Designing a minibinder for a bacterial winged helix-turn-helix protein

The target is a bacterial winged helix-turn-helix domain-containing protein, possibly a single domain of it: RLQARWKDKPIALMPNEYRLLRYLMEQPGHVFSRGQLIAALGKNEQPIDERTVDAWVSRLRRALRDVGAGYPLRTVRSLGYVLDKP

The starting binder is a 74-residue minibinder: MSERERIRRRIEAMKRRVERMMDIALSRREYLEERLRRNPGSKEVKREIDITDDIYDRLIDILEILFRMLYALQ

Structure prediction before any mutation:
């Protein structure tokens, strides 16, 4: 069962949001473009687009806020998204 | 132009407006993140970020409805 945690609290994530978080956590501080995220996470047969990535980011931000993890997932205008280093 | 085609054009115009609002919210989010970096304890900035994120979630919901309406018109 896929599960991410913040200070021993489970983060309530759907599978694609978990995949996004795990991917971002492998390279903290690295700015990923929407295109890079599409390429990395679009492994099912259904095509994904930039708005799908934006929706996953939005849901992940909500989950992080809900567990008290603050605002580590940032938007970098014209470049994409970055998860801050712990 | 058919009634179906007229309805489709109106839905596409609404979709473009929602997408512009989403872009504005993302730009504001980046601005608020910069303000939070300069003042990490600011409760006001954190509240503004939460409001902006909540608005963005609602815009995503609306956009998904508009996509379903366009699909139903095919």
């Amino acid at each position: 069962r896929l599960q991410a945690r913040w200070k021993d609290k489970p983060i309530a994530l759907m599978p694609n949001e978990y995949r996004l978080l795990r991917y971002l956590m492998e390279q903290p501080g690295h700015v990923f473009s929407r295109g890079q995220l599409i390429a990395a996470l679009g492994k099912n047969e259904q095509p994904i687009d930039e708005r799908t990535v934006d929706a996953w980011v939005s849901r992940l931000r909500r989950a992080l806020r809900d567990v008290g993890a603050g605002y580590p997932l940032r938007t970098v205008r014209s470049l994409g998204y970055v998860l801050d280093k712990p | 132009m058919s009634e179906r085609e007229r309805i489709r054009r109106r839905i596409e115009a609404m979709k473009r407006r929602v997408e512009r609002m989403m872009d504005i919210a993302l730009s504001r989010r980046e601005y608020l993140e910069e303000r939070l970096r300069r003042n990490p304890g600011s409760k006001e900035v954190k509240r503004e970020i939460d409001i902006t994120d909540d608005i963005y979630d609602r815009l995503i919901d609306i956009l998904e409805i508009l996509f379903r309406m366009l699909y139903a018109l095919q």

All structures and effects on binding described here are computed, and none has been tested experimentally.

What would you expect from Glu19→Asp/Tyr71→His in the binder? Expect roughly unchanged binding. Glu19, in the first helix, only grazes target Arg51, whereas Asp makes a salt bridge and a backbone hydrogen bond with it. Binder position 71, in the second helix, has no lasting target contact either way. The new bonds bring no net gain, so the starting design remains the incumbent, the best so far.

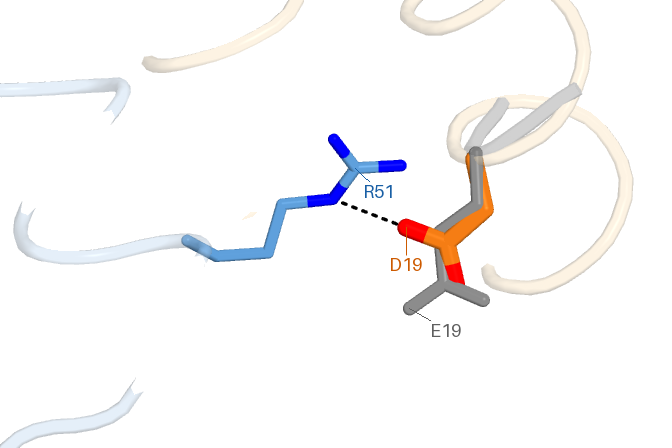
Glu19→Asp beside target Arg51, with the old side chain gray, the new one orange and the target blue. Throughout, dashed lines are the polar contacts of just the one model drawn; the discussion ignores those that don't recur across predictions.

Is Glu30→Trp/Glu33→Tyr worth making? Probably not; binding is predicted to fall sharply, and the variant cannot be placed reliably. In the incumbent, these first-helix glutamates form salt bridges with target Arg77 and Arg61 and hydrogen-bond to the backbone of a target strand. Bulky, uncharged rings plausibly suit neither role, though their effects cannot be separated.

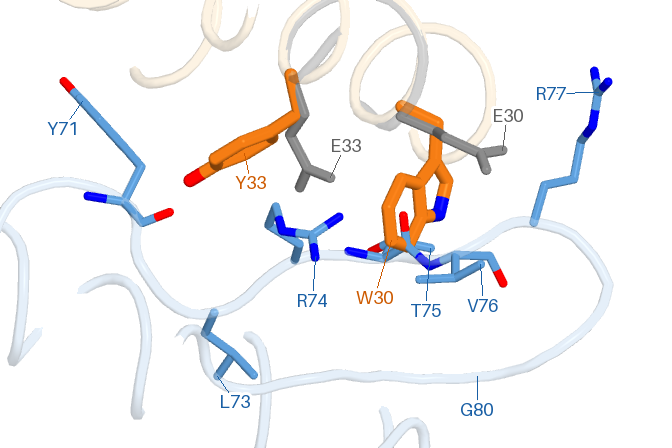
Glu30→Trp/Glu33→Tyr laid onto the earlier design's pose, near target Arg74, Thr75 and Arg77.

Is Leu63→Tyr/Tyr71→His likely to hurt the interaction? No, it is predicted to help, and this variant becomes the incumbent. Tyr63, in the second helix, rests against target Arg51 as leucine did, while His71 stays clear of the target. An aromatic ring may offer arginine a better surface, but neither change is tested alone.

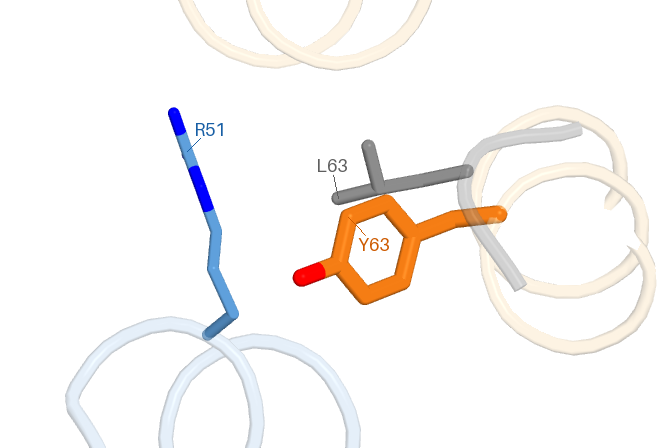
Leu63→Tyr beside target Arg51.

Does Glu19→Arg/Arg29→His damage binding? It does; predicted binding suffers badly, and no dependable binding arrangement emerges. Binder Glu19 lay against target Arg51, and first-helix Arg29 against target Arg61 despite their like charges. Arginine at 19 may repel Arg51, but the loss of Arg29 could also contribute.

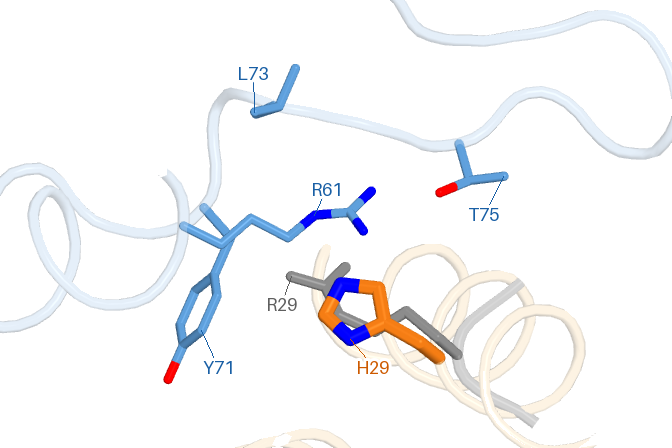
Arg29→His near target Arg61, Tyr71, Leu73 and Thr75.

Does the Asp57→Glu variant gain or lose affinity? It gains predicted affinity and takes over as incumbent. This second-helix position gives up a hydrogen bond to target Ser58 but keeps its salt bridge with target Arg62 and now also lies against that side chain. The extra reach probably improves the fit. Elsewhere, binder Glu30 picks up a salt bridge with target Arg77.

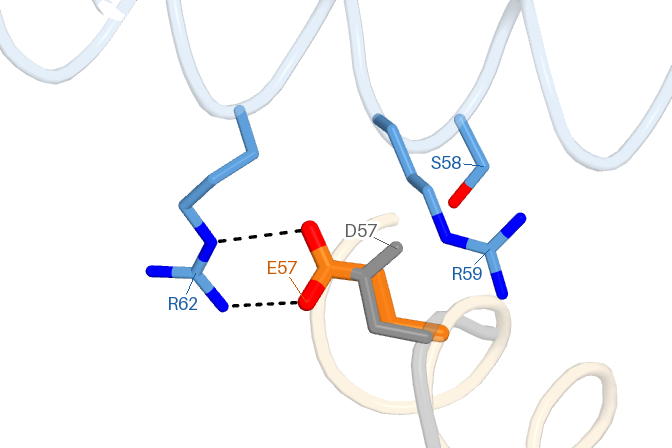
Asp57→Glu with target Ser58, Arg59 and Arg62.

What would Asp50→Ser/Asp53→Ser do? Expect far weaker binding, with no trustworthy placement on the target. In the second helix, Asp50 made a salt bridge with target Arg65 and a hydrogen bond to target Tyr71, while Asp53 only brushed target Arg61 and Arg65. Removing negative charge beside these arginines is a likely cause, although the blame cannot be divided.

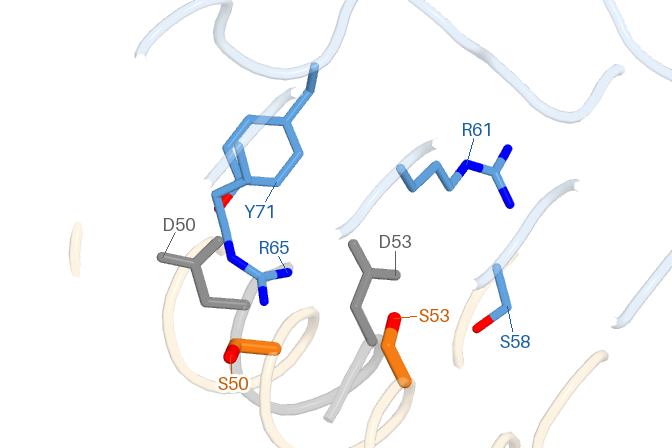
Asp50→Ser/Asp53→Ser near target Ser58, Arg61, Arg65 and Tyr71.

Would Leu26→Phe pay off? Probably not; binding is predicted to fall. The first-helix leucine makes only glancing contacts, whereas phenylalanine presses against target Arg34, Thr75 and Tyr81. However, binder Glu30 loses its salt bridge with target Arg77, suggesting that the larger ring disturbs the fit nearby.

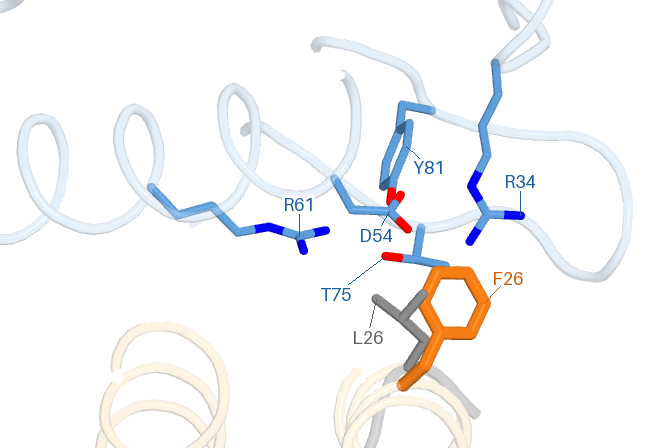
Leu26→Phe among target Arg34, Asp54, Arg61, Thr75 and Tyr81.

Is Glu19→Asp on its own likely to hurt? No, predicted binding stays about the same, and the incumbent is kept. Aspartate replaces glutamate's close contact with target Arg51 with a salt bridge and a backbone hydrogen bond. Either acid seems to serve here.

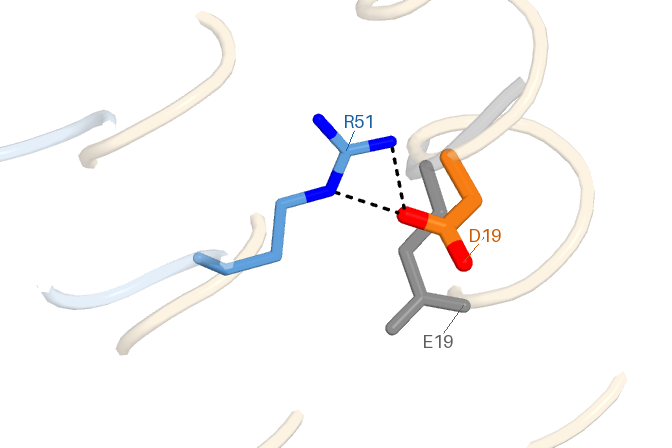
Glu19→Asp next to target Arg51.

Does Leu36→Glu harm binding? It does, severely, according to the prediction. Leu36, in the first helix, sits against Tyr71 in a target loop, while glutamate keeps no stable contact. This aromatic patch appears to need a nonpolar partner, however many arginines lie nearby.

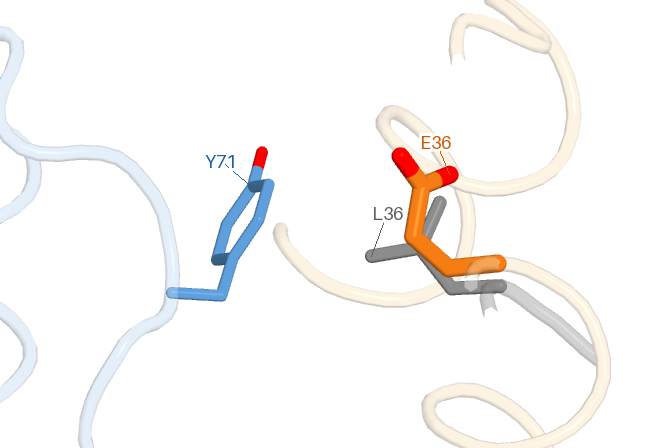
Leu36→Glu near target Tyr71.

Does Asp53→Thr raise or lower affinity? It lowers predicted affinity greatly, leaving the binder's placement uncertain. Asp53's faint contacts with target Arg61 and Arg65 do not explain so large a loss. Its charge may matter even without a tight pairing, or the beta-branched threonine may sit poorly in the helix.

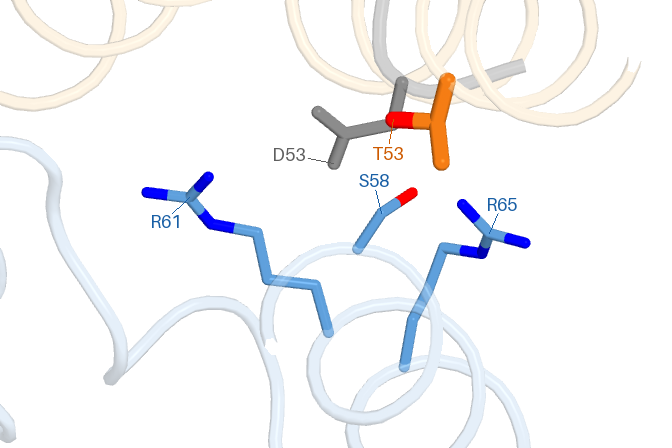
Asp53→Thr near target Ser58, Arg61 and Arg65.

What should we expect from Asp23→Ser? Expect much weaker binding. Asp23, in the first helix, forms a salt bridge with target Arg51, and the neutral serine holds no lasting contact. That charge pair probably anchors this end of the interface.

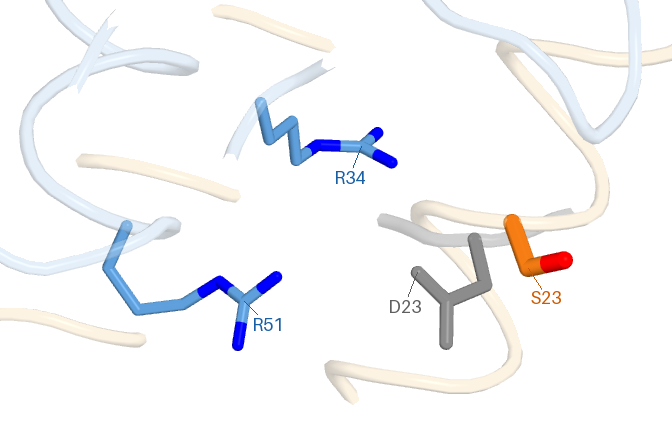
Asp23→Ser near target Arg34 and Arg51.

Is Met22→Ile/Glu33→Leu worthwhile? Probably not; a steep drop in binding is predicted, with no reliable arrangement of the complex. First-helix Met22 rested on target Arg51, and Glu33 bonded to target Arg61 and the Thr75 backbone. Leucine's side chain can make neither bond, though the change at 22 may share responsibility.

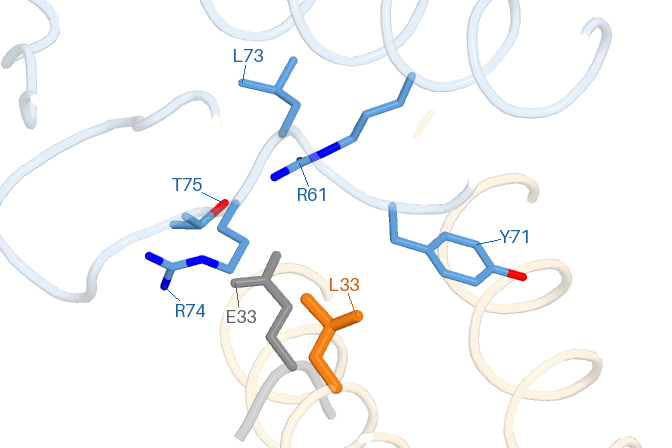
Glu33→Leu near target Arg61, Leu73, Arg74 and Thr75.

Might Ile60→Tyr weaken the interaction? Yes, it likely weakens it a great deal. Ile60, in the second helix, fits against target Asp54 and Ala55, while tyrosine touches Ala55 and Arg51. Binder Asp53 gains a salt bridge with target Arg65, and binder Glu57 a hydrogen bond to target Ser58. But binder Asp50 loses its backbone hydrogen bond to Arg65 and its snug contact with target Tyr71, and binder Asp54 loses its salt bridge with Arg65. The ring may be too large, shifting the helix.

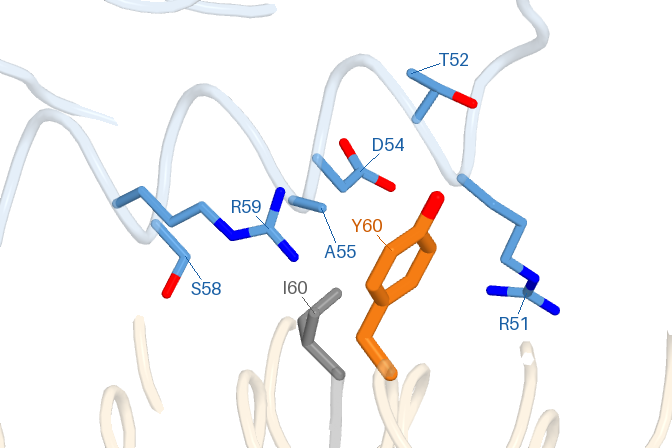
Ile60→Tyr among target Arg51, Asp54, Ala55 and Ser58.

Does Glu33→Arg impair binding? It does; predicted binding suffers heavily, and the variant finds no convincing position. Glu33 paired with target Arg61 and lay against target Arg74. Putting a long, positive side chain there probably turns attraction into repulsion.

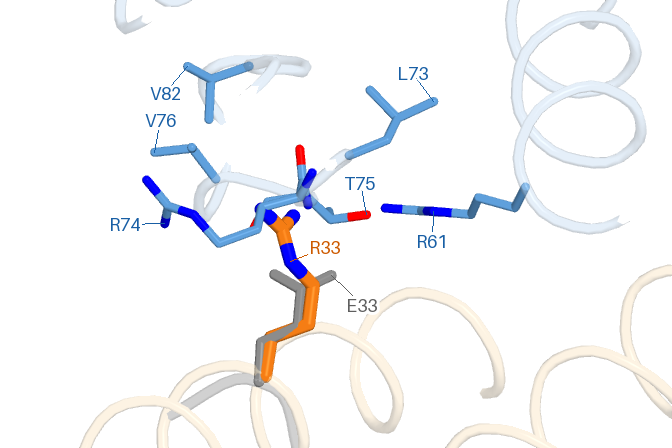
Glu33→Arg laid onto the earlier design's pose, near target Arg61, Arg74 and Thr75.

Is affinity gained or lost with Glu33→Asp? It is predicted to be gained, making this variant the incumbent. Aspartate preserves the salt bridge with target Arg61, the contact with Arg74 and the hydrogen bond to the Thr75 backbone. Binder Glu19 adds a backbone hydrogen bond with target Arg51, and binder Arg29 one to the backbone of target Leu73. The shorter acid may let the first helix settle closer.

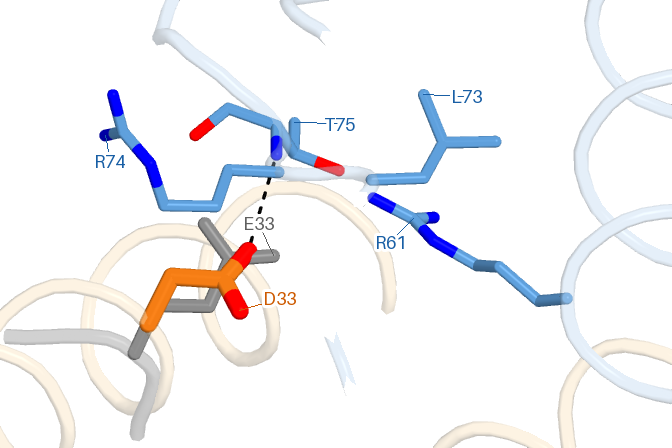
Glu33→Asp with target Arg61, Leu73, Arg74 and Thr75.

What would Glu19→Arg do by itself? Expect weaker binding. Glutamate's close contact and backbone hydrogen bond with target Arg51 give way to neighboring positive charges. Binder Asp23 also loses its salt bridge with Arg51, binder Glu30 its contact with target Val76, and binder Tyr56 its hydrogen bond to target Asp54. Repulsion probably unsettles the surrounding interface.

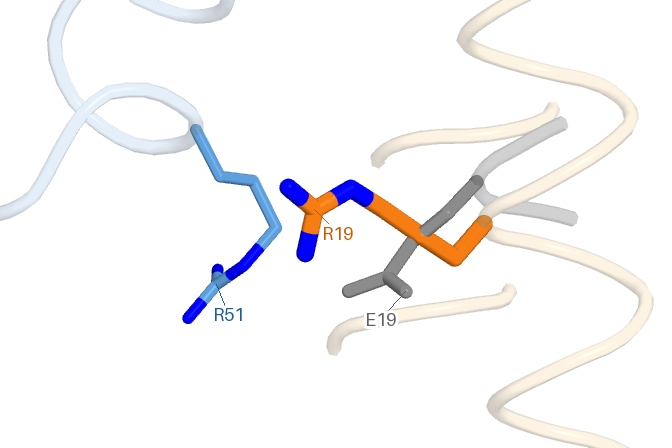
Glu19→Arg facing target Arg51.

The best design overall carries Glu33→Asp/Asp57→Glu/Leu63→Tyr/Tyr71→His and is predicted to bind far better than the start, with a confidently modeled interface: MSERERIRRRIEAMKRRVERMMDIALSRREYLDERLRRNPGSKEVKREIDITDDIYERLIDIYEILFRMLHALQ

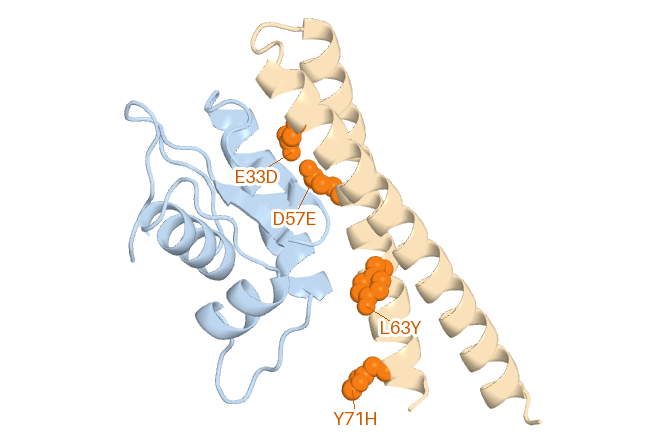
The final complex, with the target pale blue, the binder pale orange and the changed side chains as orange spheres.

What does this target want from a binder? The predictions favor acids facing its arginine-rich surface: Asp23 for target Arg51, Glu30 by Arg77, Asp33 for Arg61, Asp50 and Asp54 for Arg65, Glu57 for Arg62 and Glu64 for Arg59. Length matters, with the shorter acid preferred at binder position 33 and the longer at 57. Either serves at 19, and Asp53 is worth keeping despite its light contacts.

They also favor aliphatic side chains at selected binder positions: Leu36 against target Tyr71, Ile60 against target Ala55, and leucine at 26. Tyr63 against target Arg51 is supported only together with binder His71. The changes to avoid are positive charge at 19 or 33, removal of the acid at 23 or 53, glutamate at 36, and aromatic bulk at 26 or 60, where new contacts come at the expense of others.